Binder design against a SiaC family domain

The target is a SiaC family regulatory phosphoprotein domain-containing protein from Bacteroidales; the sequence shown may be just one domain of it.

Target sequence: MGFLVEETKITPFVSIEEGKITMKGRSIPEDSFEFYDPVLRACQDYVLNPPPNTEIIIHLDYVNSGSKKFLTNILTVFEGSYLQGNNYSIKWYYDVDDESIHDLGNDLKGIIKIPIQVILCDD

Starting binder sequence: QSLPAEIASLYANYLRQLEMLPLAYELFTEPDEDPEEVERQYEAVARSYEEFFLRLVAQAIERSRARARQ

This is the structural model for those sequences.
């Protein structure tokens, strides 16, 4: 069974399916813990019995401070599984002229051991 | 891989999660955030990491016991 959170004006779409994890949209929740705690738990559940290959696709427009903390926490969960021998790849998309999202992707690439591709979405 | 070695590896990952947690909060906490709320969130996440580690250890032990019953 997958995990699914529908997108709102202030919270992203989140989908956790076998082999594919997707986050898209704006991440500016008023209470980042309230929004992200169930996402973090779903990620922890995922890595109890992960498939051999997982693609993580992230395309966010705005990310507030609380969301940045939880994104780091979430990626660290998958990093633990990666270090155990499971394969993960992260595709971090940023839109044209979005220096903030571009910089965040590069910051995470510098601290997370899973390979992160920082990709310009030029559509 | 032996059970003790597997548990040591899981513990090393848990220690890394505990190391990364304060780093994320130091890097990304804004000055105008409520410090009591930030602390409460931090403690809840730290507890979640401990619970997660214990789930992974329990799973490793059960898999080891299942193999021994074979």
């Amino acid at each position: 069974m997958g995990f699914l959170v529908e997108e709102t004006k202030i919270t992203p779409f989140v989908s956790i399916e076998e082999g594919k994890i997707t986050m898209k949209g704006r991440s500016i929740p008023e209470d980042s813990f309230e929004f992200y705690d169930p996402v973090l738990r779903a990620c922890q559940d995922y890595v109890l019995n992960p498939p051999p290959n997982t693609e993580i696709i992230i395309h966010l427009d705005y990310v507030n401070s609380g969301s940045k903390k939880f994104l780091t926490n979430i990626l660290t969960v998958f990093e633990g599984s990666y270090l155990q021998g499971n394969n993960y790849s992260i595709k971090w998309y940023y839109d044209v002229d979005d220096e903030s999202i571009h910089d965040l992707g590069n910051d995470l690439k510098g601290i997370i051991k899973i390979p992160i591709q920082v990709i310009l979405c030029d559509d | 891989q032996s059970l003790p070695a597997e548990i040591a590896s899981l513990y090393a990952n848990y220690l890394r999660q505990l190391e990364m947690l304060p780093l994320a909060y130091e890097l990304f906490t804004e000055p105008d955030e409520d410090p009591e709320e930030v602390e409460r969130q931090y403690e809840a996440v730290a507890r979640s990491y401990e619970e997660f580690f214990l789930r992974l250890v329990a799973q490793a032990i059960e898999r080891s016991r299942a193999r021994a019953r074979q």

The site is mostly helical. It mixes hydrophobic target residues such as F33, L48, F70 and I111 with charged ones such as D45, K69 and E79. The 70-residue binder meets it with two helices and the loop between them.

Every structure and binding outcome here is computed, not measured. Each variant is built on and compared with the baseline, the best design so far. All substitutions are in the binder.

1. Q: Consider R to E at position 16, F to H at 28, E to D at 37 and E to L at 51. Are they worth making?

A: Probably not; binding is predicted to fall sharply. In the first helix, R16 forms a salt bridge with target E79 and a hydrogen bond to the target I111 backbone. E16 loses both, pairing with target K113 but bringing negative charge near E79. F28, later in that helix, lies against target K68, K69 and L104, whereas H28 keeps only K68. D37 and L51, in the second helix, make no lasting contact. The first-helix losses are plausible causes, though neither is isolated.

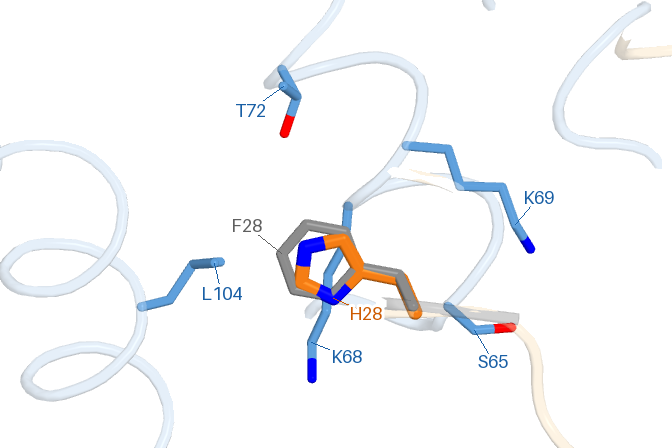
F to H at binder position 28 near target K68, K69 and L104, with the old side chain gray, the new one orange and target residues blue. Each close-up shows one of several predicted models, with close polar atoms joined by dashes; the discussion ignores those that don't recur across predictions.

2. Q: Are R to N at position 16, F to Y at 28, T to S at 29 and S to H at 48 likely to harm binding?

A: Yes, likely very harmful. N16, short and uncharged, only grazes target E79. Y28 keeps target K68 and L104 but loses K69, while S29 in the loop preserves its hydrogen bond to K69. In the second helix, H48 trades a hydrogen bond to target Q44 for bonds to target D37 and R41. These gains apparently cannot offset the losses.

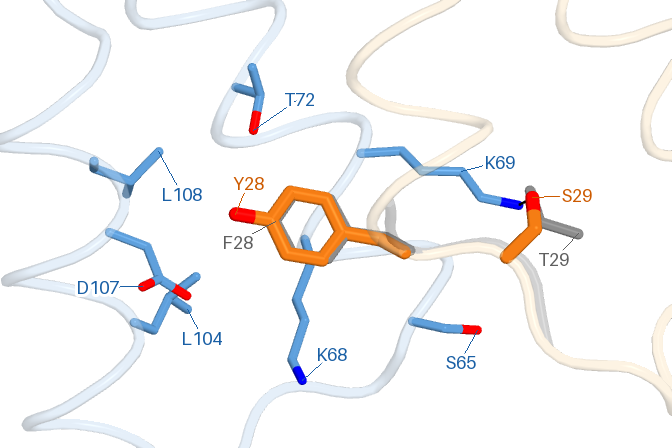
F to Y at position 28 and T to S at 29, near target K68, K69 and L104.

3. Q: Can you tell me whether L to A at position 21 damages the interface?

A: No, binding likely holds. Leucine and alanine at this first-helix position both just brush target N73, so the larger side chain seems to add little here. The starting design remains the baseline.

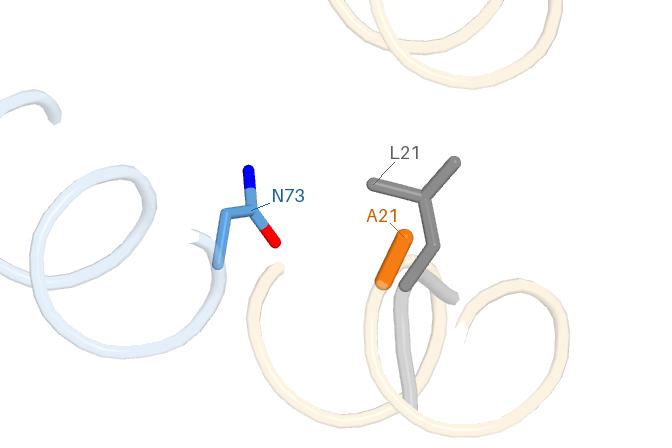
L to A at position 21, beside target N73.

4. Q: True or false: with Q to D at position 41, the binder is predicted to bind less well than the baseline.

A: False; it is predicted to bind better. Q41, in the second helix, rests against target F33, which the shorter aspartate hardly reaches. Binder E30 in the loop gains contact with target S65, but these small shifts do not clearly explain the gain. This variant becomes the baseline.

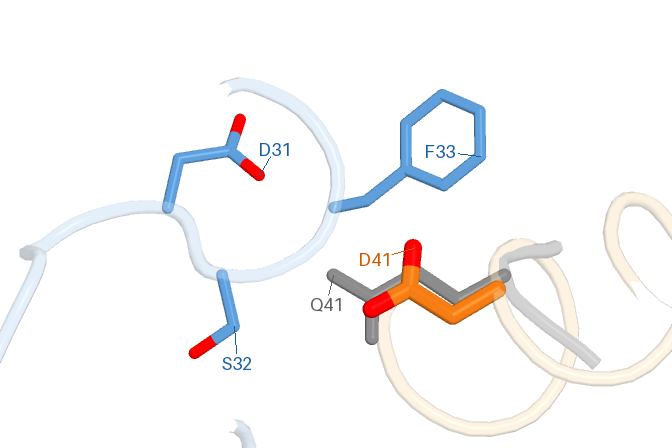
Q to D at position 41, near target D31, S32 and F33.

5. Q: With R to N at position 16, E to Y at 51, R to E at 55 and L to M at 56, does the binder hold the target more tightly?

A: No, far less tightly in the prediction. N16 again loses arginine's salt bridge and backbone hydrogen bond. In the second helix, R55 pairs with target D45, whereas E55 sets acid against acid. M56 keeps leucine's contact with target L48, and Y51 finds no stable partner. Either lost charge pair could contribute.

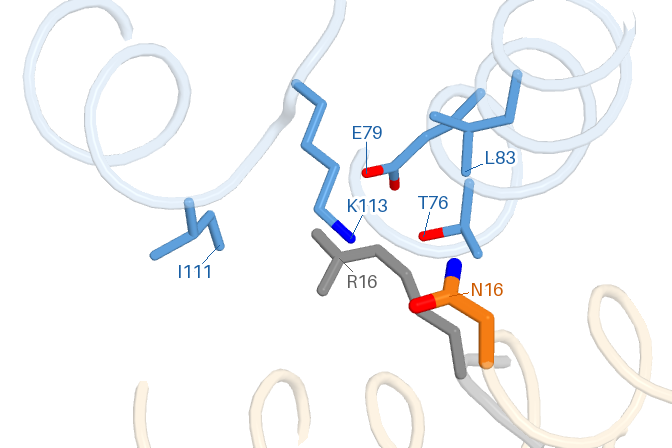
R to N at position 16, near target E79, I111 and K113.

6. Q: Is E to P at position 33 worth making?

A: Probably not; a large drop in binding is predicted. From the loop, binder E33 hydrogen-bonds to target S65 and forms a salt bridge with target K69. Proline can do neither, and it also restricts the backbone. This lone substitution suggests that the acidic anchor, the loop's shape or both matter greatly.

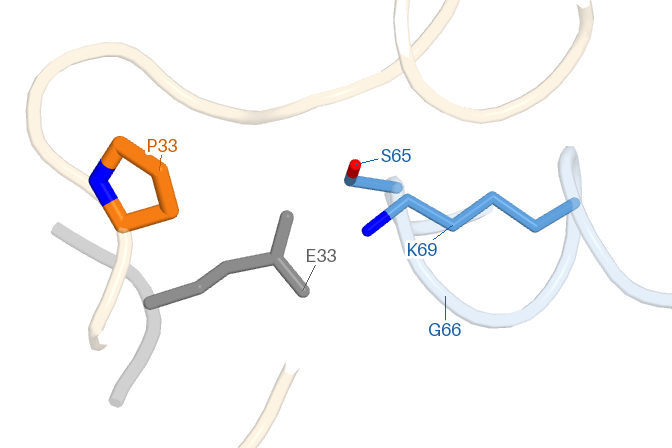
E to P at position 33, near target S65, G66 and K69.

7. Q: Are L to F at position 10, R to K at 16, A to T at 44 and R to L at 63 likely to be harmful?

A: Yes, a severe loss of binding is expected. K16 keeps the positive charge near target K113 but loses the links to target E79 and I111. Late in the second helix, L63 loses arginine's hydrogen bond to target N49. F10 makes fuller contact with target Q84, and T44 stays against target F33. Lysine does not reproduce arginine's contacts here, although its share of the drop is unknown.

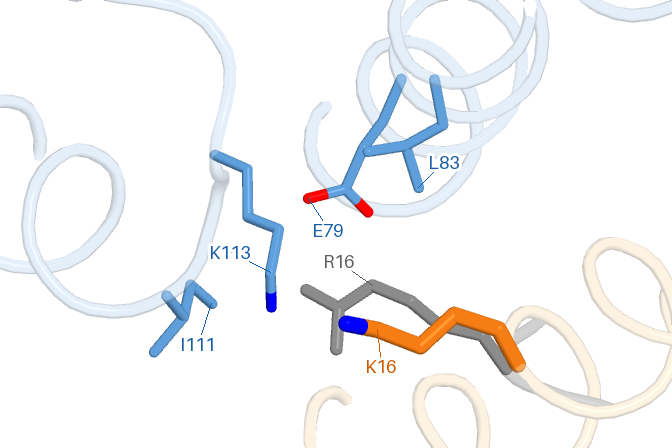
R to K at position 16, near target E79, I111 and K113.

8. Q: Could you say whether R to M at position 16 damages the interface?

A: Yes, binding likely suffers. Methionine settles against target L83 but cannot replace the salt bridge to target E79 or the hydrogen bond to the I111 backbone. Gains elsewhere, including a salt bridge from binder R40 to target D31, do not compensate. With position 16 changed alone, the inference is firmer: arginine's long, charged, hydrogen-donating side chain suits this spot.

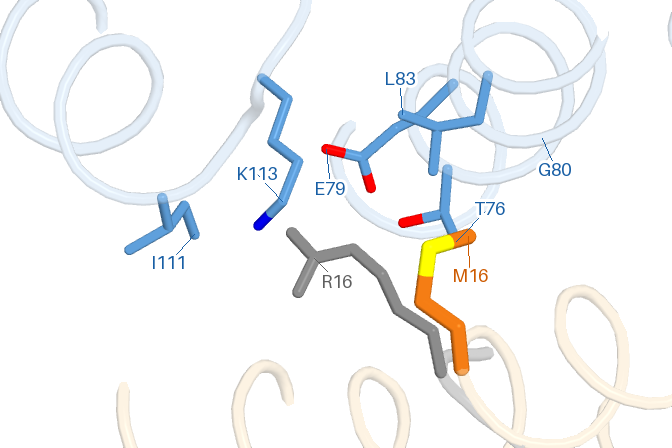
R to M at position 16, near target E79, L83 and I111.

9. Q: True or false: with E to K at position 37, predicted binding falls below the baseline's.

A: False; it is expected to bind about as well. E37, early in the second helix, has no persistent partner in this baseline, while K37 forms a salt bridge with target D31. A charge pair at the rim may gain little over contact with water. The substitution is not kept.

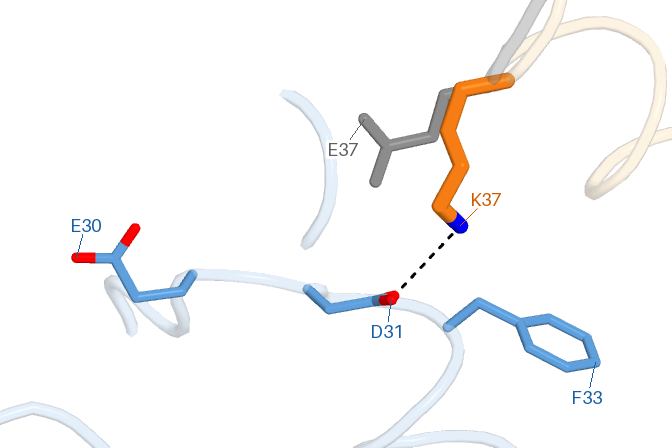
E to K at position 37, near target E30, D31 and F33.

10. Q: Does the variant with F to L at position 52 bind more tightly than the baseline?

A: Yes, more tightly, as modelled. In the second helix, F52 touches target Q44, V47 and V77; leucine keeps Q44 and V47. Binder V45 gains target L40 and N73, and binder L10 gains target Q84, although binder Y49 loses a hydrogen bond to N73. A smaller hydrophobic side chain may let the helices seat better. This is the new baseline, carrying D41 and L52.

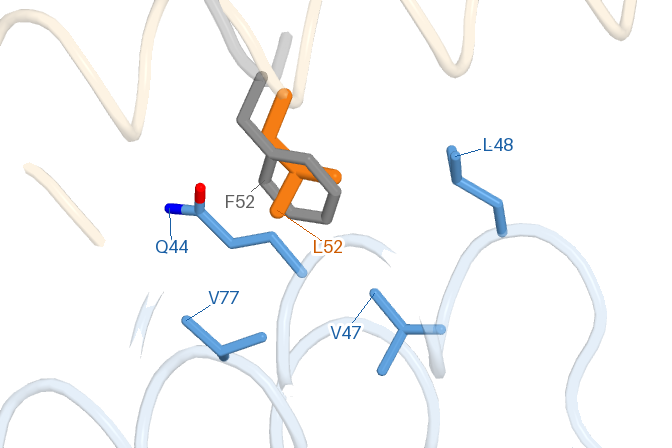
F to L at position 52, near target Q44, V47 and V77.

11. Q: Is it worth combining M to Q at position 20, L to I at 23, Y to F at 25 and L to S at 52?

A: Probably not; predicted binding drops steeply. In the first helix, M20 lies against target T76 and I111. Q20 instead hydrogen-bonds to target E79 and the I111 backbone, and binder R16 loses its E79 salt bridge, perhaps through competition. I23 loses leucine's contact with I111, while F25 stays on target K69. Small, polar S52 loses target V47. Reduced hydrophobic contact may also contribute, but no single cause is established.

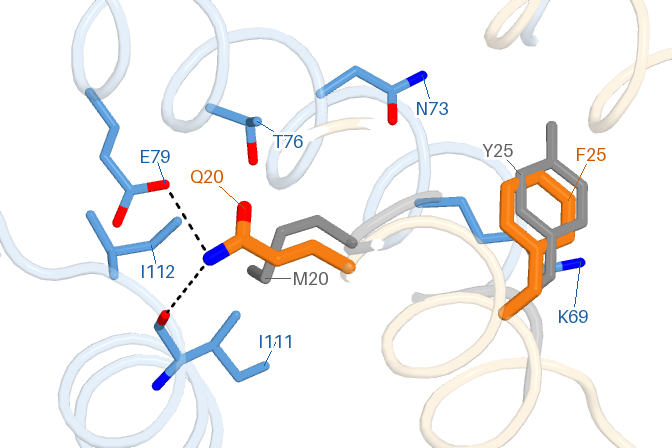
M to Q at position 20 and Y to F at 25, near target K69, T76, E79 and I111.

12. Q: Are L to W at position 10, A to R at 24, F to N at 28 and Y to V at 49 likely to hurt binding?

A: Yes, they are predicted to hurt it badly. N28 contacts target K69 but gives up K68 and L104. In the second helix, V49 lacks the hydroxyl that lets tyrosine bond to the target N73 backbone. W10 adds contact with target G80, and R24 a hydrogen bond to target T76, yet binder M20, L23 and R16 each lose contact. The lost rings or crowding by the larger residues could be responsible.

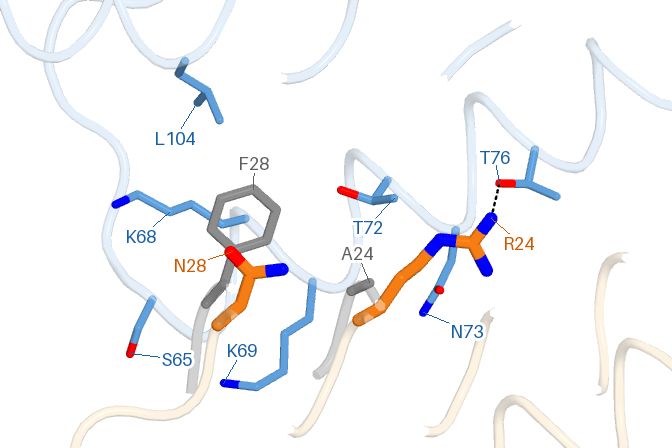
F to N at position 28 and A to R at 24, near target K68, K69, T76 and L104.

13. Q: Can you tell me whether L to A at position 21 damages the interface of the current baseline?

A: Yes, binding likely suffers, unlike in variant 3. Both side chains still only skim target N73. Binder V45 loses target L40, while binder Y49 regains a hydrogen bond to N73. The contacts give no clear explanation; the effect may depend on the surrounding sequence.

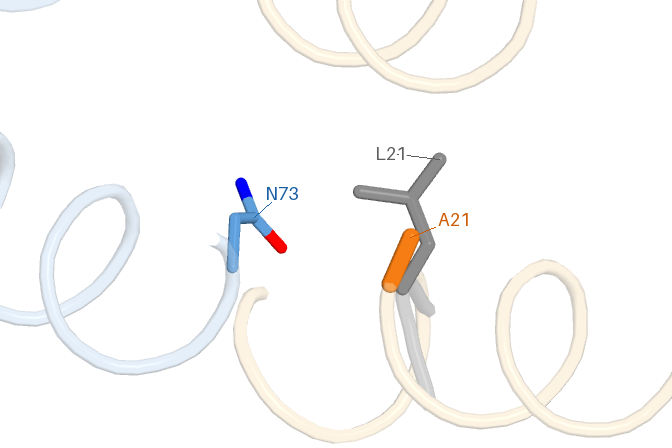
L to A at position 21, with target N73.

14. Q: True or false: L to Q at position 15 weakens predicted binding.

A: False; computed binding is about the same. Neither residue at this first-helix position holds any contact with the target, which probably explains why a polar replacement is tolerated. The baseline keeps leucine.

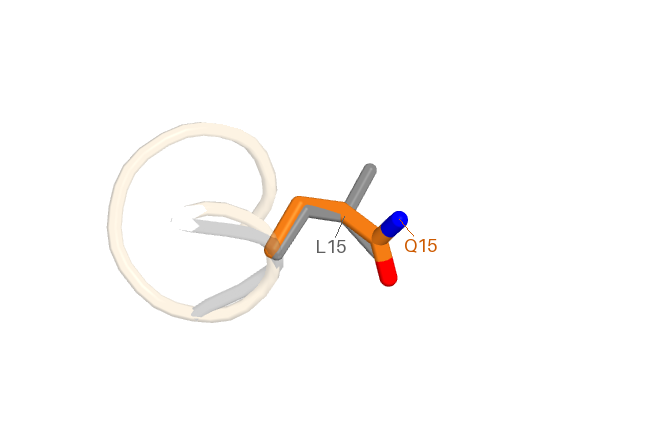
L to Q at position 15, with no target residue close enough to be drawn.

15. Q: Does the variant with R to Y at position 40 bind more tightly?

A: No, less tightly according to the prediction. R40, in the second helix, has no regular partner in this baseline, and tyrosine only grazes target F33. Binder S48 loses a backbone hydrogen bond with target Q44. Arginine reaches target D31 in some other variants, so its charge may help, but the evidence is thin.

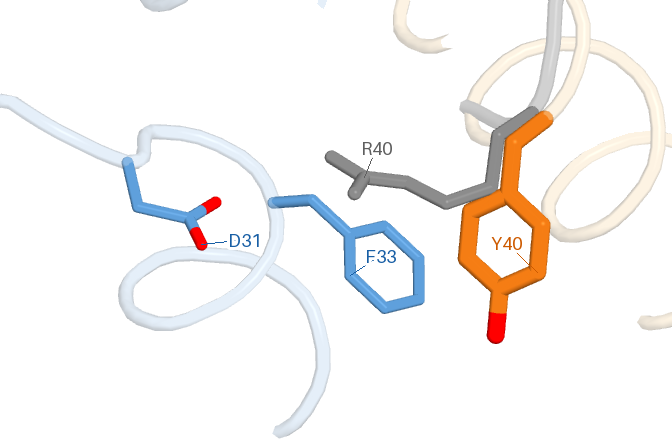
R to Y at position 40, near target D31 and F33.

16. Q: Consider N to I at position 13, L to A at 21, P to A at 22 and Y to T at 25. Are they worth making?

A: Probably, yes; a gain in binding is predicted. All lie in the first helix. I13 gives up asparagine's hydrogen bond to the target G80 backbone but lies against G80 and hydrophobic L83. A21 still brushes target N73, and A22 makes no contact, though replacing proline may steady the helix. T25 has less contact with target K69 than tyrosine, while binder A24 now reaches it. Binder Q17 gains a hydrogen bond to the target T76 backbone, and binder S9 loses one to target Q84. Credit belongs to the group, which is carried into the new baseline.

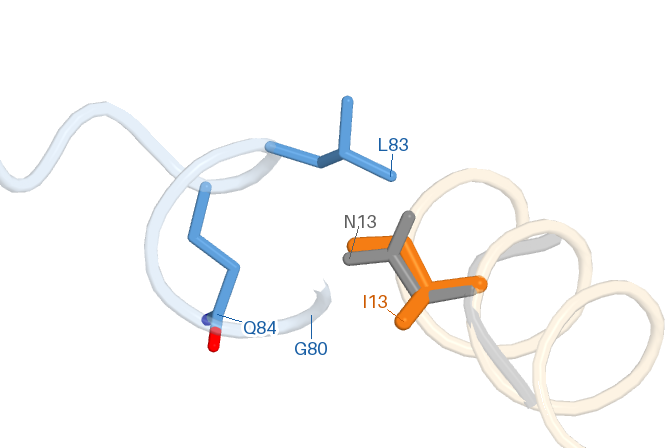
N to I at position 13, near target G80, L83 and Q84.

17. Q: Is T to Y at position 29 likely to be harmful to binding?

A: No, likely neutral. In the loop, T29 hydrogen-bonds to target K69, which tyrosine meets only lightly, and binder E30 gains contact with target S65. The bond seems dispensable, perhaps because binder E33 also engages K69. The baseline is unchanged.

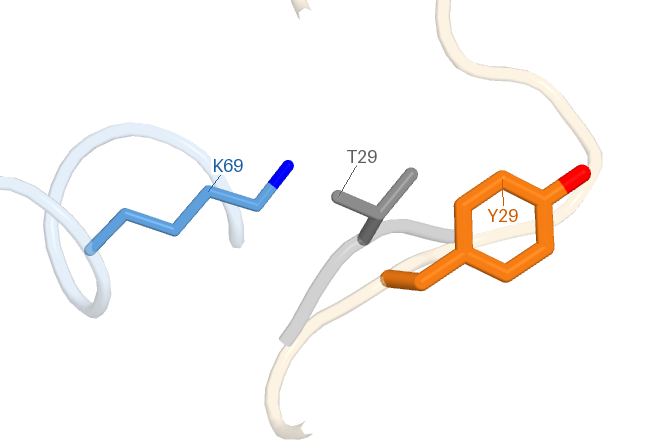
T to Y at position 29, beside target K69.

The best design is variant 16, carrying I13, A21, A22, T25, D41 and L52. Its interface is confidently modelled, and it is predicted to bind far better than the starting design.

Final binder sequence: QSLPAEIASLYAIYLRQLEMAALATELFTEPDEDPEEVERDYEAVARSYEELFLRLVAQAIERSRARARQ

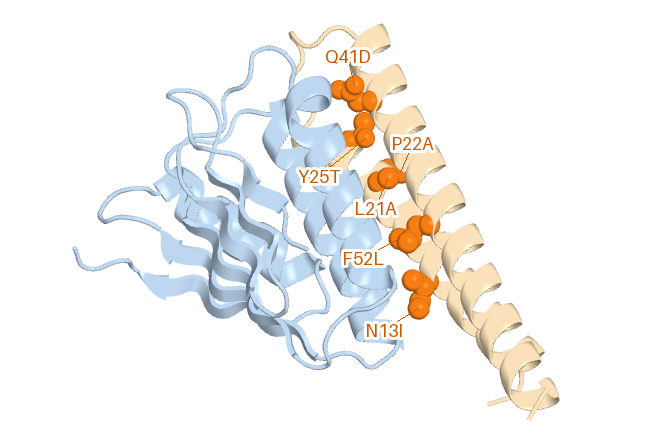
The final complex, with the target pale blue, the binder pale orange and side chains that differ from the start as orange spheres.

What does this target want from a binder? The predictions favor arginine at position 16, linking target E79 to the I111 backbone, and glutamate at 33, engaging target S65 and K69. At 52 they favor leucine over phenylalanine against target Q44 and V47, and at 41 aspartate over glutamine, for unclear reasons.

Evidence from combined substitutions is weaker. It supports hydrophobic I13 by target L83, M20 and L23 by target I111, and F28 by target K68 and L104, along with Y49 bonding to target N73 and R55 pairing with target D45.

The predictions argue against replacing R16, putting proline at 33 or tyrosine at 40, and, less firmly, placing acids beside target E79 or D45 or polar residues at the hydrophobic contacts. Positions 15, 29 and 37 tolerate the single substitutions tried, and a new salt bridge does not by itself guarantee better predicted binding.